# Mutating a minibinder against a hydroxyacylglutathione hydrolase family protein

Target, a hydroxyacylglutathione hydrolase family protein from Bacillota: MMEINPVKAFSDNYIWVMEEGAEAVIVDPGEAGDVLAYLDKKALNLTAILLTHKHDDHIGGVRKILEKYPETPIFGPVETTDLATQVVKEGDTFNLFGKEVKVFKTAGHTEEHISFLIEDVLFSGDALFSGGCGRVFTGDYQAQYDALQKFNQL

Starting binder: QKFKNISTEELKKETLEVLKRRKPKPDSIKILFPGSKINKKYDELFAGHSAKTTAQIVIEAFEELNKRQ

Modelled complex:
Amino acid sequence: MMEINPVKAFSDNYIWVMEEGAEAVIVDPGEAGDVLAYLDKKALNLTAILLTHKHDDHIGGVRKILEKYPETPIFGPVETTDLATQVVKEGDTFNLFGKEVKVFKTAGHTEEHISFLIEDVLFSGDALFSGGCGRVFTGDYQAQYDALQKFNQL
Amino acid sequence: QKFKNISTEELKKETLEVLKRRKPKPDSIKILFPGSKINKKYDELFAGHSAKTTAQIVIEAFEELNKRQ
């Protein structure tokens, strides 16, 4: 049975950890320290990292995490190709814990921002959160609106 | 639809106004936010909203702000 637990980062952020048995998958690890401590305390083996977009507060812990888990597959959009071992795009699917993950391009905040859907859980990064969406750094507000409409179609 | 520059701060305010007039609806898909540096209150206010209904609230706010431009 898959569980999903938060690890605090940057005082107010969460790094989401998907766990099943002794395996873990983490989403957008913006820093490494507390998530590494969490994995160690629970005796979890890291089996994948998911990245929604390129901003440092979502990727900044990856290299440090790889010092301990050097073979970890990293799924991310083309804008994260310097880190991602598996570049994924709109419509791609892959498996975690024997469960299908669907990838959606949800641009606006960044040009190649993606979201992940696994079972009944959406990891939307900064394309959608409580209170709105992340700043539209691209200036492409139509793209951001279209991303919201993709979520509305789920 | 042509959407112009929409302020992040105005979007937050309008999203709250839209939220006040919407009731949560059951839905099969939940959303896990990456963390809200200032949004613990918003996470609590959005409790019970699915990914779809959260998106609908923000869409409505987006459309309202665009009309005002």

Nothing here is measured in a lab; all structures and outcomes are computed predictions.

## Trial 1: K37D

The parent, meaning the best design so far, is the starting binder. Its loop residue K37 grazes target D12, N13 and D57. Can K37D be regarded as beneficial for engaging the target?

No, it is predicted to be detrimental. Binder D37 only brushes target S11 and D12, and nearby aspartates probably repel its negative charge.

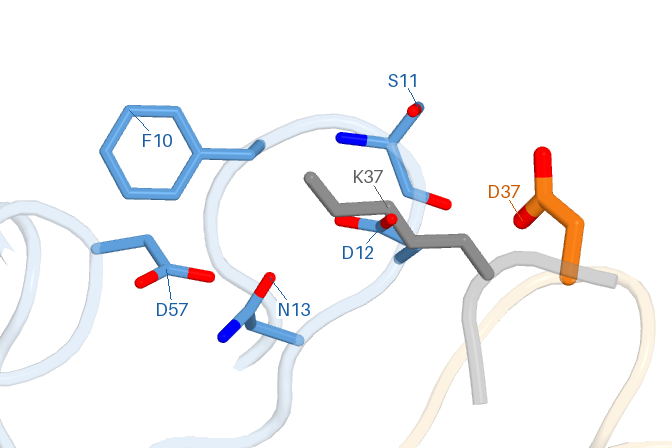
K37D near target D12, N13 and D57, with the old side chain gray, the new one orange and target residues blue. The close-ups each come from a single predicted structure, whose polar contacts are dashed; the text goes by what most predictions agree on, which may be fewer bonds.

## Trial 2: I6M and N39H

Binder I6 rests against target Y141, while N39, also in a loop, has no steady partner. Is it true that I6M and N39H would leave binding unaffected?

No, predicted binding drops sharply. The variant has no reliable pose, so contacts cannot show which mutation is responsible.

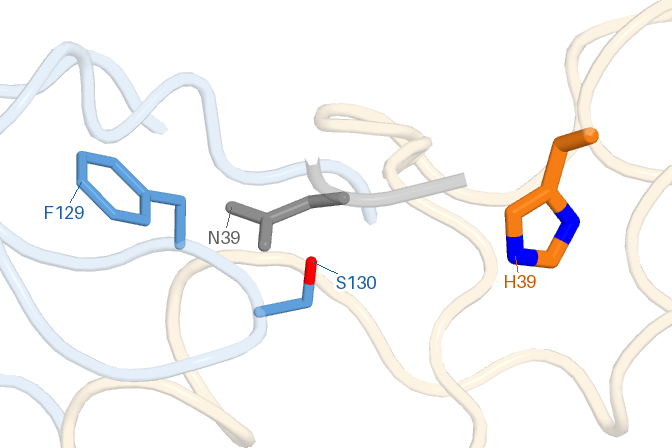
N39H overlaid on the parent's pose, with target F129 and S130.

## Trial 3: L11R and F33W

Binder L11, in the first helix, skims target G131–C133. Strand residue F33 lies against target L128–S130 and hydrogen-bonds through its backbone to W16. Would L11R and F33W compromise the binder's hold?

Yes, severely, the prediction suggests. No dependable pose emerges; either the added charge or the larger ring might fit poorly.

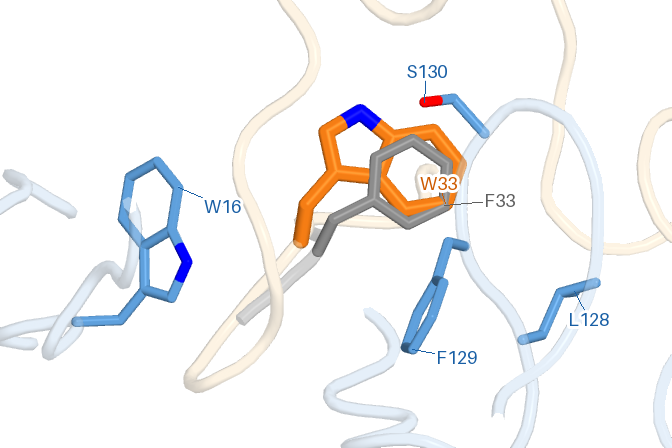
F33W with target W16, L128, F129 and S130.

## Trial 4: L32G

Binder strand residue L32 fills a hydrophobic pocket formed by target I4, W16, V121 and F123, and pairs backbones with L122. How does L32G alter the interaction?

The modelled interaction is enhanced, and this variant becomes the parent. Binder G32 pairs with target D120 instead, I31 reaches target L154, and K37 hydrogen-bonds to target N13. Losing the leucine apparently lets the strand slide into a more favorable register.

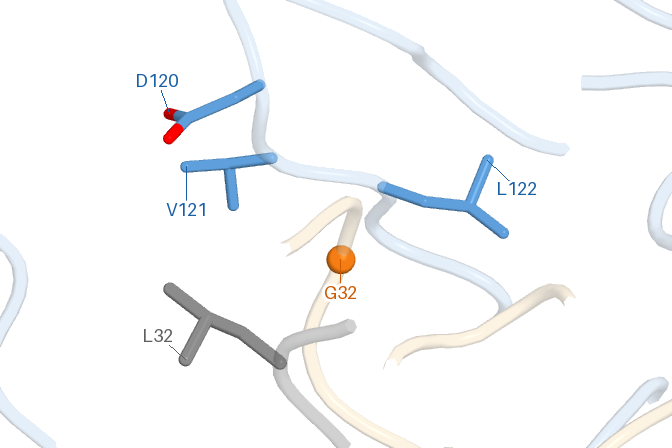
L32G with target D120, V121 and L122, the old binder overlaid on the new pose.

## Trial 5: K2V, G32A and E63P

Binder K2 grazes target Q142, G32 pairs with target D120, and E63, in the third helix, hydrogen-bonds to target Y145. What affinity change is expected from K2V, G32A and E63P?

A large predicted decrease. Binder V2 and P63 lack steady contacts, and A32 loses the backbone pairing. The methyl may disturb the strand, or proline the helix.

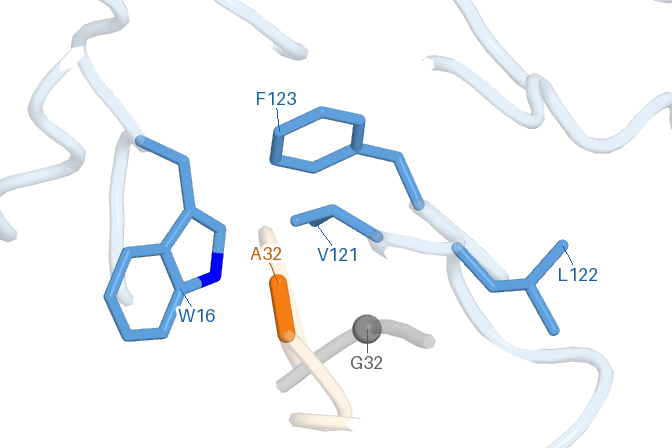
G32A with target W16 and V121–F123, the old binder overlaid on the new pose.

## Trial 6: K30R and F46Y

Binder loop residue K30 brushes target D120, and F46, in the second helix, leans on target S130 and G131. Can K30R and F46Y be considered beneficial?

No, they are predicted to be highly detrimental. Both look conservative, yet no convincing pose remains to explain the loss.

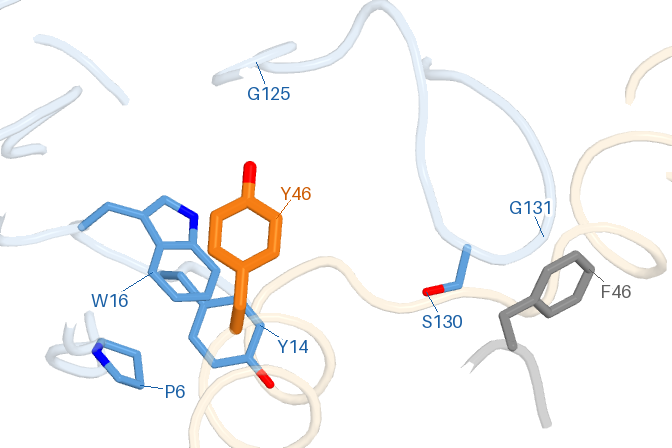
F46Y overlaid on the parent's pose, with target Y14, W16, S130 and G131.

## Trial 7: N5K and P34Y

Binder N5 lightly touches target Y141, and strand residue P34 now has no steady contact. Would N5K and P34Y leave binding unchanged?

No, predicted binding rises, and both are carried forward. Binder K5 settles against target Y141. Binder Y34 fills the pocket L32 once occupied and pairs backbones with target L122 and S124. Refilling that pocket plausibly helps, though neither mutation is tested alone.

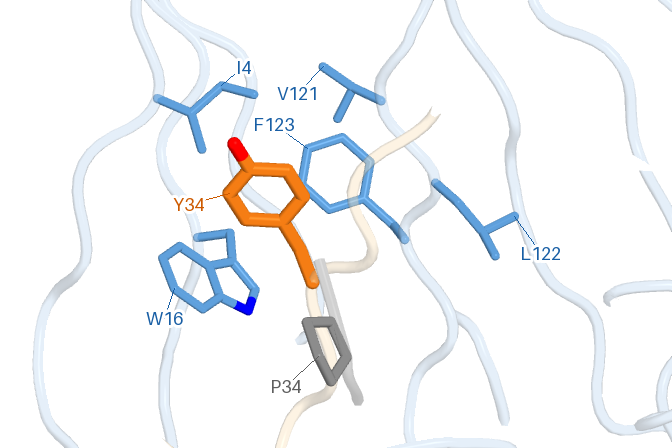
P34Y with target I4, W16, V121 and F123, the old binder overlaid on the new pose.

## Trial 8: I29P, F33Y and I38P

Binder loop residue I29 has no steady partner, and F33 covers target L128–S130. In another loop, I38 contacts target K8 and D12–Y14. Would I29P, F33Y and I38P weaken the hold?

Unlikely; the modelled hold tightens, and all three join the parent. Binder Y33 adds a hydrogen bond to target S130, P29 grazes target D120, and P38 keeps target N13 and Y14. The hydroxyl may help, as may loop stiffening by the prolines.

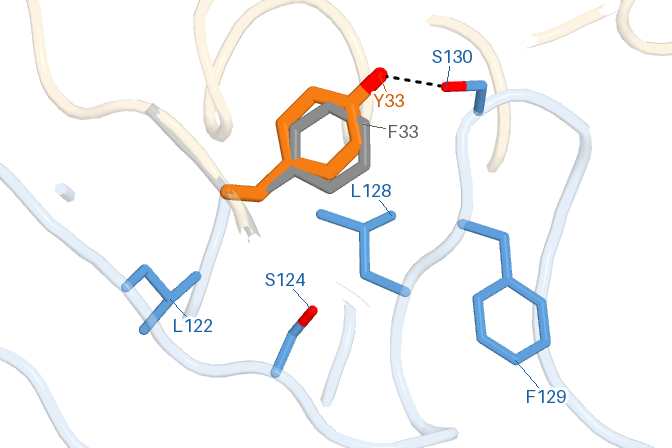
F33Y with target S124, L128, F129 and S130.

## Trial 9: K5R, T15S and Y33F

Binder K5 rests on target Y141, helical T15 rests on target G131, and Y33 hydrogen-bonds to target S130. How do K5R, T15S and Y33F alter the interaction?

It is greatly diminished in the prediction. Binder R5 and S15 lose their contacts, and F33 shifts toward target L122 and F151. The missing hydroxyl may contribute, although earlier parents manage with phenylalanine.

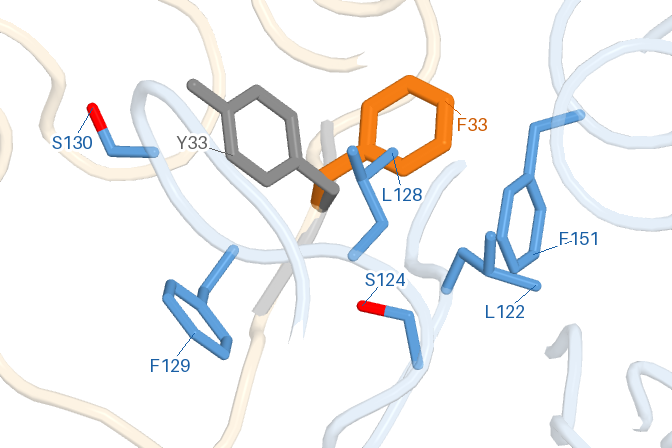
Y33F with target L122, L128, S130 and F151.

## Trial 10: T15S and P38I

Binder T15 touches target G131, and P38 sits against target N13 and Y14. What affinity change is expected from T15S and P38I?

None to speak of is predicted, and the parent stays. Binder S15 hydrogen-bonds to the target's G131 backbone, and I38 regains target K8 and D12, but K37 loses its bonds to target H58 and D126. Gains and losses may cancel.

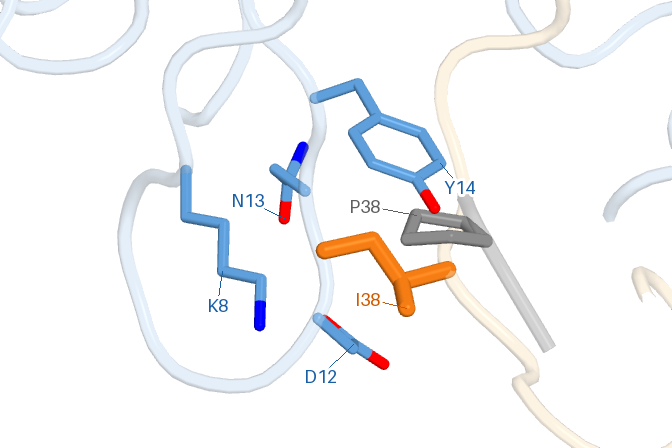
P38I with target K8, D12, N13 and Y14.

## Trial 11: K12R, K37R and A55G

Binder K12, in the first helix, contacts target G131. Binder K37 forms salt bridges with target D57 and D126, and A55, in the third helix, meets target F151. Can K12R, K37R and A55G be regarded as beneficial?

No, the computed effect is strongly detrimental. Both arginines add polar contacts, but binder G55 loses target F151. Glycine may loosen the helix and its packing, though the arginines cannot be cleared.

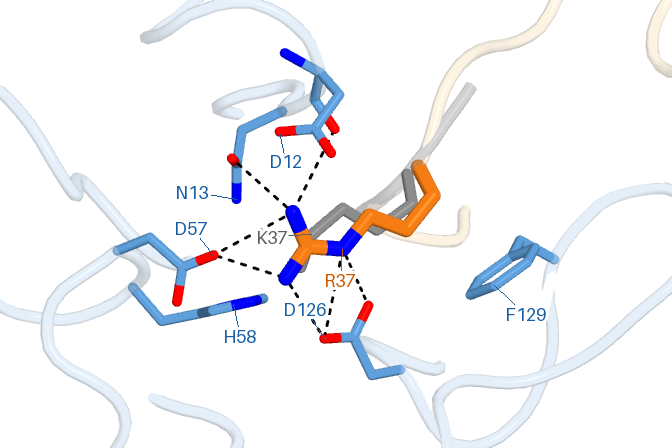
K37R with target D12, D57, H58 and D126.

## Trial 12: D43L and E63T

Helical binder residues D43 and E63 hydrogen-bond to target S130 and Y145, respectively. Is it true that D43L and E63T would leave binding unaffected?

No, predicted binding falls steeply. Binder L43 still touches target S130, and T63 only skims target Y145. Both hydrogen bonds vanish, a plausible cause.

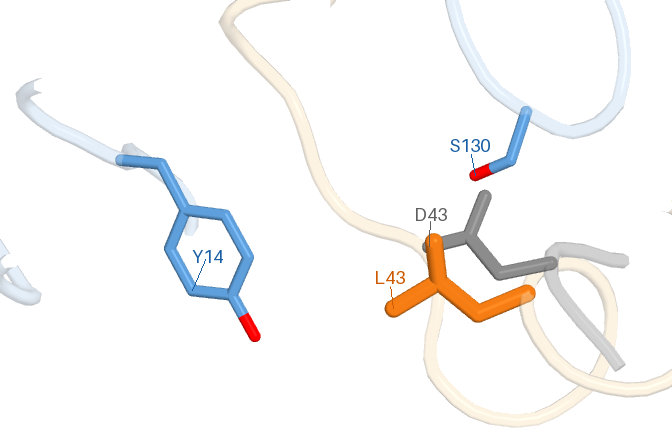
D43L with target Y14 and S130.

## Trial 13: Y34F, K37Y and E63D

Binder Y34 occupies the hydrophobic pocket, K37 pairs with target D57 and D126, and E63 bonds to target Y145. Would Y34F, K37Y and E63D compromise the hold?

Yes, the predicted hold weakens. Binder F34 and D63 preserve their contacts, while Y37 trades salt bridges for hydrogen bonds to target N13 and D57. The lost positive charge is the likeliest suspect.

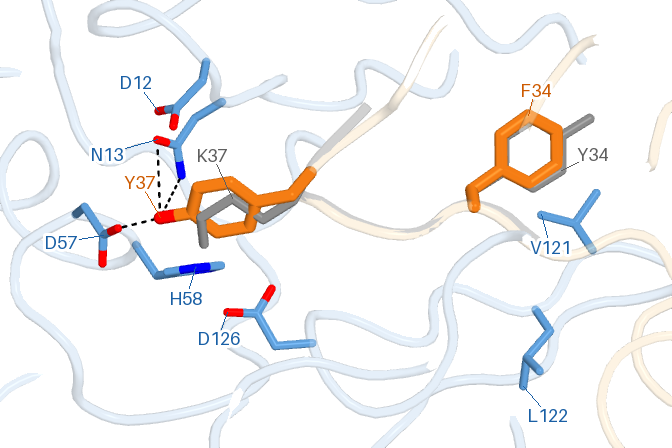
Y34F and K37Y with target D57, V121, L122 and D126.

## Trial 14: Y34E

Binder Y34 nestles among target I4, W16, V121 and F123. How does Y34E alter the interaction?

The modelled interaction is diminished. Binder E34 keeps the backbone pairing but loses target I4 and V121. A smaller, charged side chain probably suits this nonpolar pocket poorly.

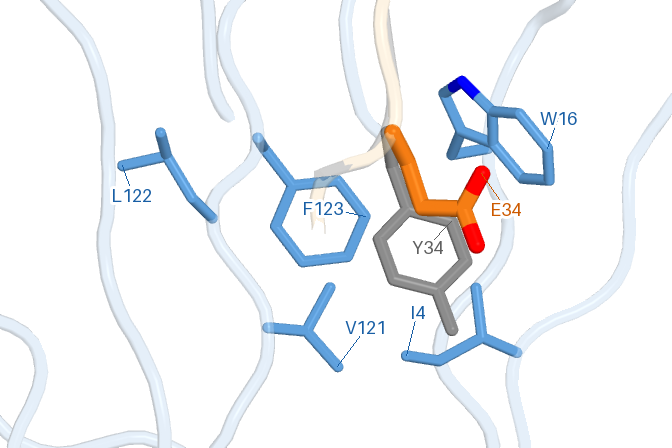
Y34E with target I4, W16, V121 and F123.

## Trial 15: I31F, G35L and K52T

Flanking the binder's strand, I31 contacts target L117, D120 and L154, and G35 makes a backbone hydrogen bond to target W16. Helical binder K52 touches target N152. What affinity change is expected from I31F, G35L and K52T?

A large predicted decrease. Those contacts persist and binder L35 adds target F129, but Y33 loses packing against target F129 and S130, and Y34 unpairs from target S124. Extra bulk may displace the strand.

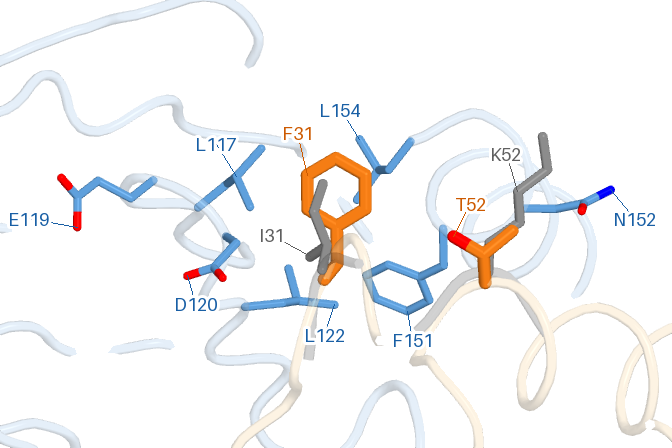
I31F and K52T with target L117, D120, N152 and L154.

## Trial 16: P38I, I57L and F62M

Binder P38 contacts target N13 and Y14. In the binder's third helix, I57 has no steady partner, while F62 lies against target Y141, Q144, Y145 and L148. Can P38I, I57L and F62M be considered beneficial?

No, they are predicted to be very detrimental, leaving no reliable pose. P38I is tolerated in trial 10, so suspicion falls on the helix mutations, especially the lost aromatic ring.

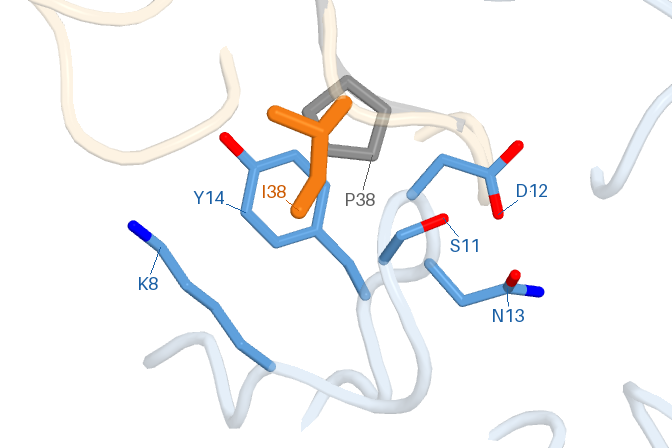
P38I with target K8, D12, N13 and Y14.

## What the target wants from a binder

The best design comes from trial 8. It carries N5K, I29P, L32G, F33Y, P34Y and I38P, and is predicted to bind far better than the start.

Final binder: QKFKKISTEELKKETLEVLKRRKPKPDSPKIGYYGSKPNKKYDELFAGHSAKTTAQIVIEAFEELNKRQ

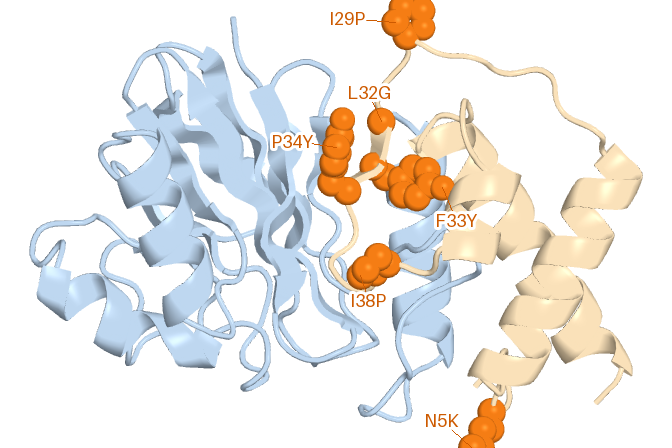
The final complex, with the target pale blue, the binder pale orange and changed side chains as orange spheres.

The predictions favor a binder strand paired with target D120, L122 and S124. Glycine at binder position 32 appears to allow this register, with an aromatic residue at 34 filling the pocket of target I4, W16, V121 and F123. Binder Y33 offers a ring and a hydroxyl to target L128–S130, and K37 supplies positive charge to target D57 and D126.

The best design also sets binder A55, V58, I59 and F62 against the target's Y141–N152 helix, and keeps hydrogen bonds from binder D43 and E63 to target S130 and Y145. Support for these comes only from contacts and combined mutations.

The predictions most clearly disfavor acidic residues at binder positions 34 and 37. More tentatively, they disfavor extra bulk at 31, 32 and 35, and glycine or proline in the third helix.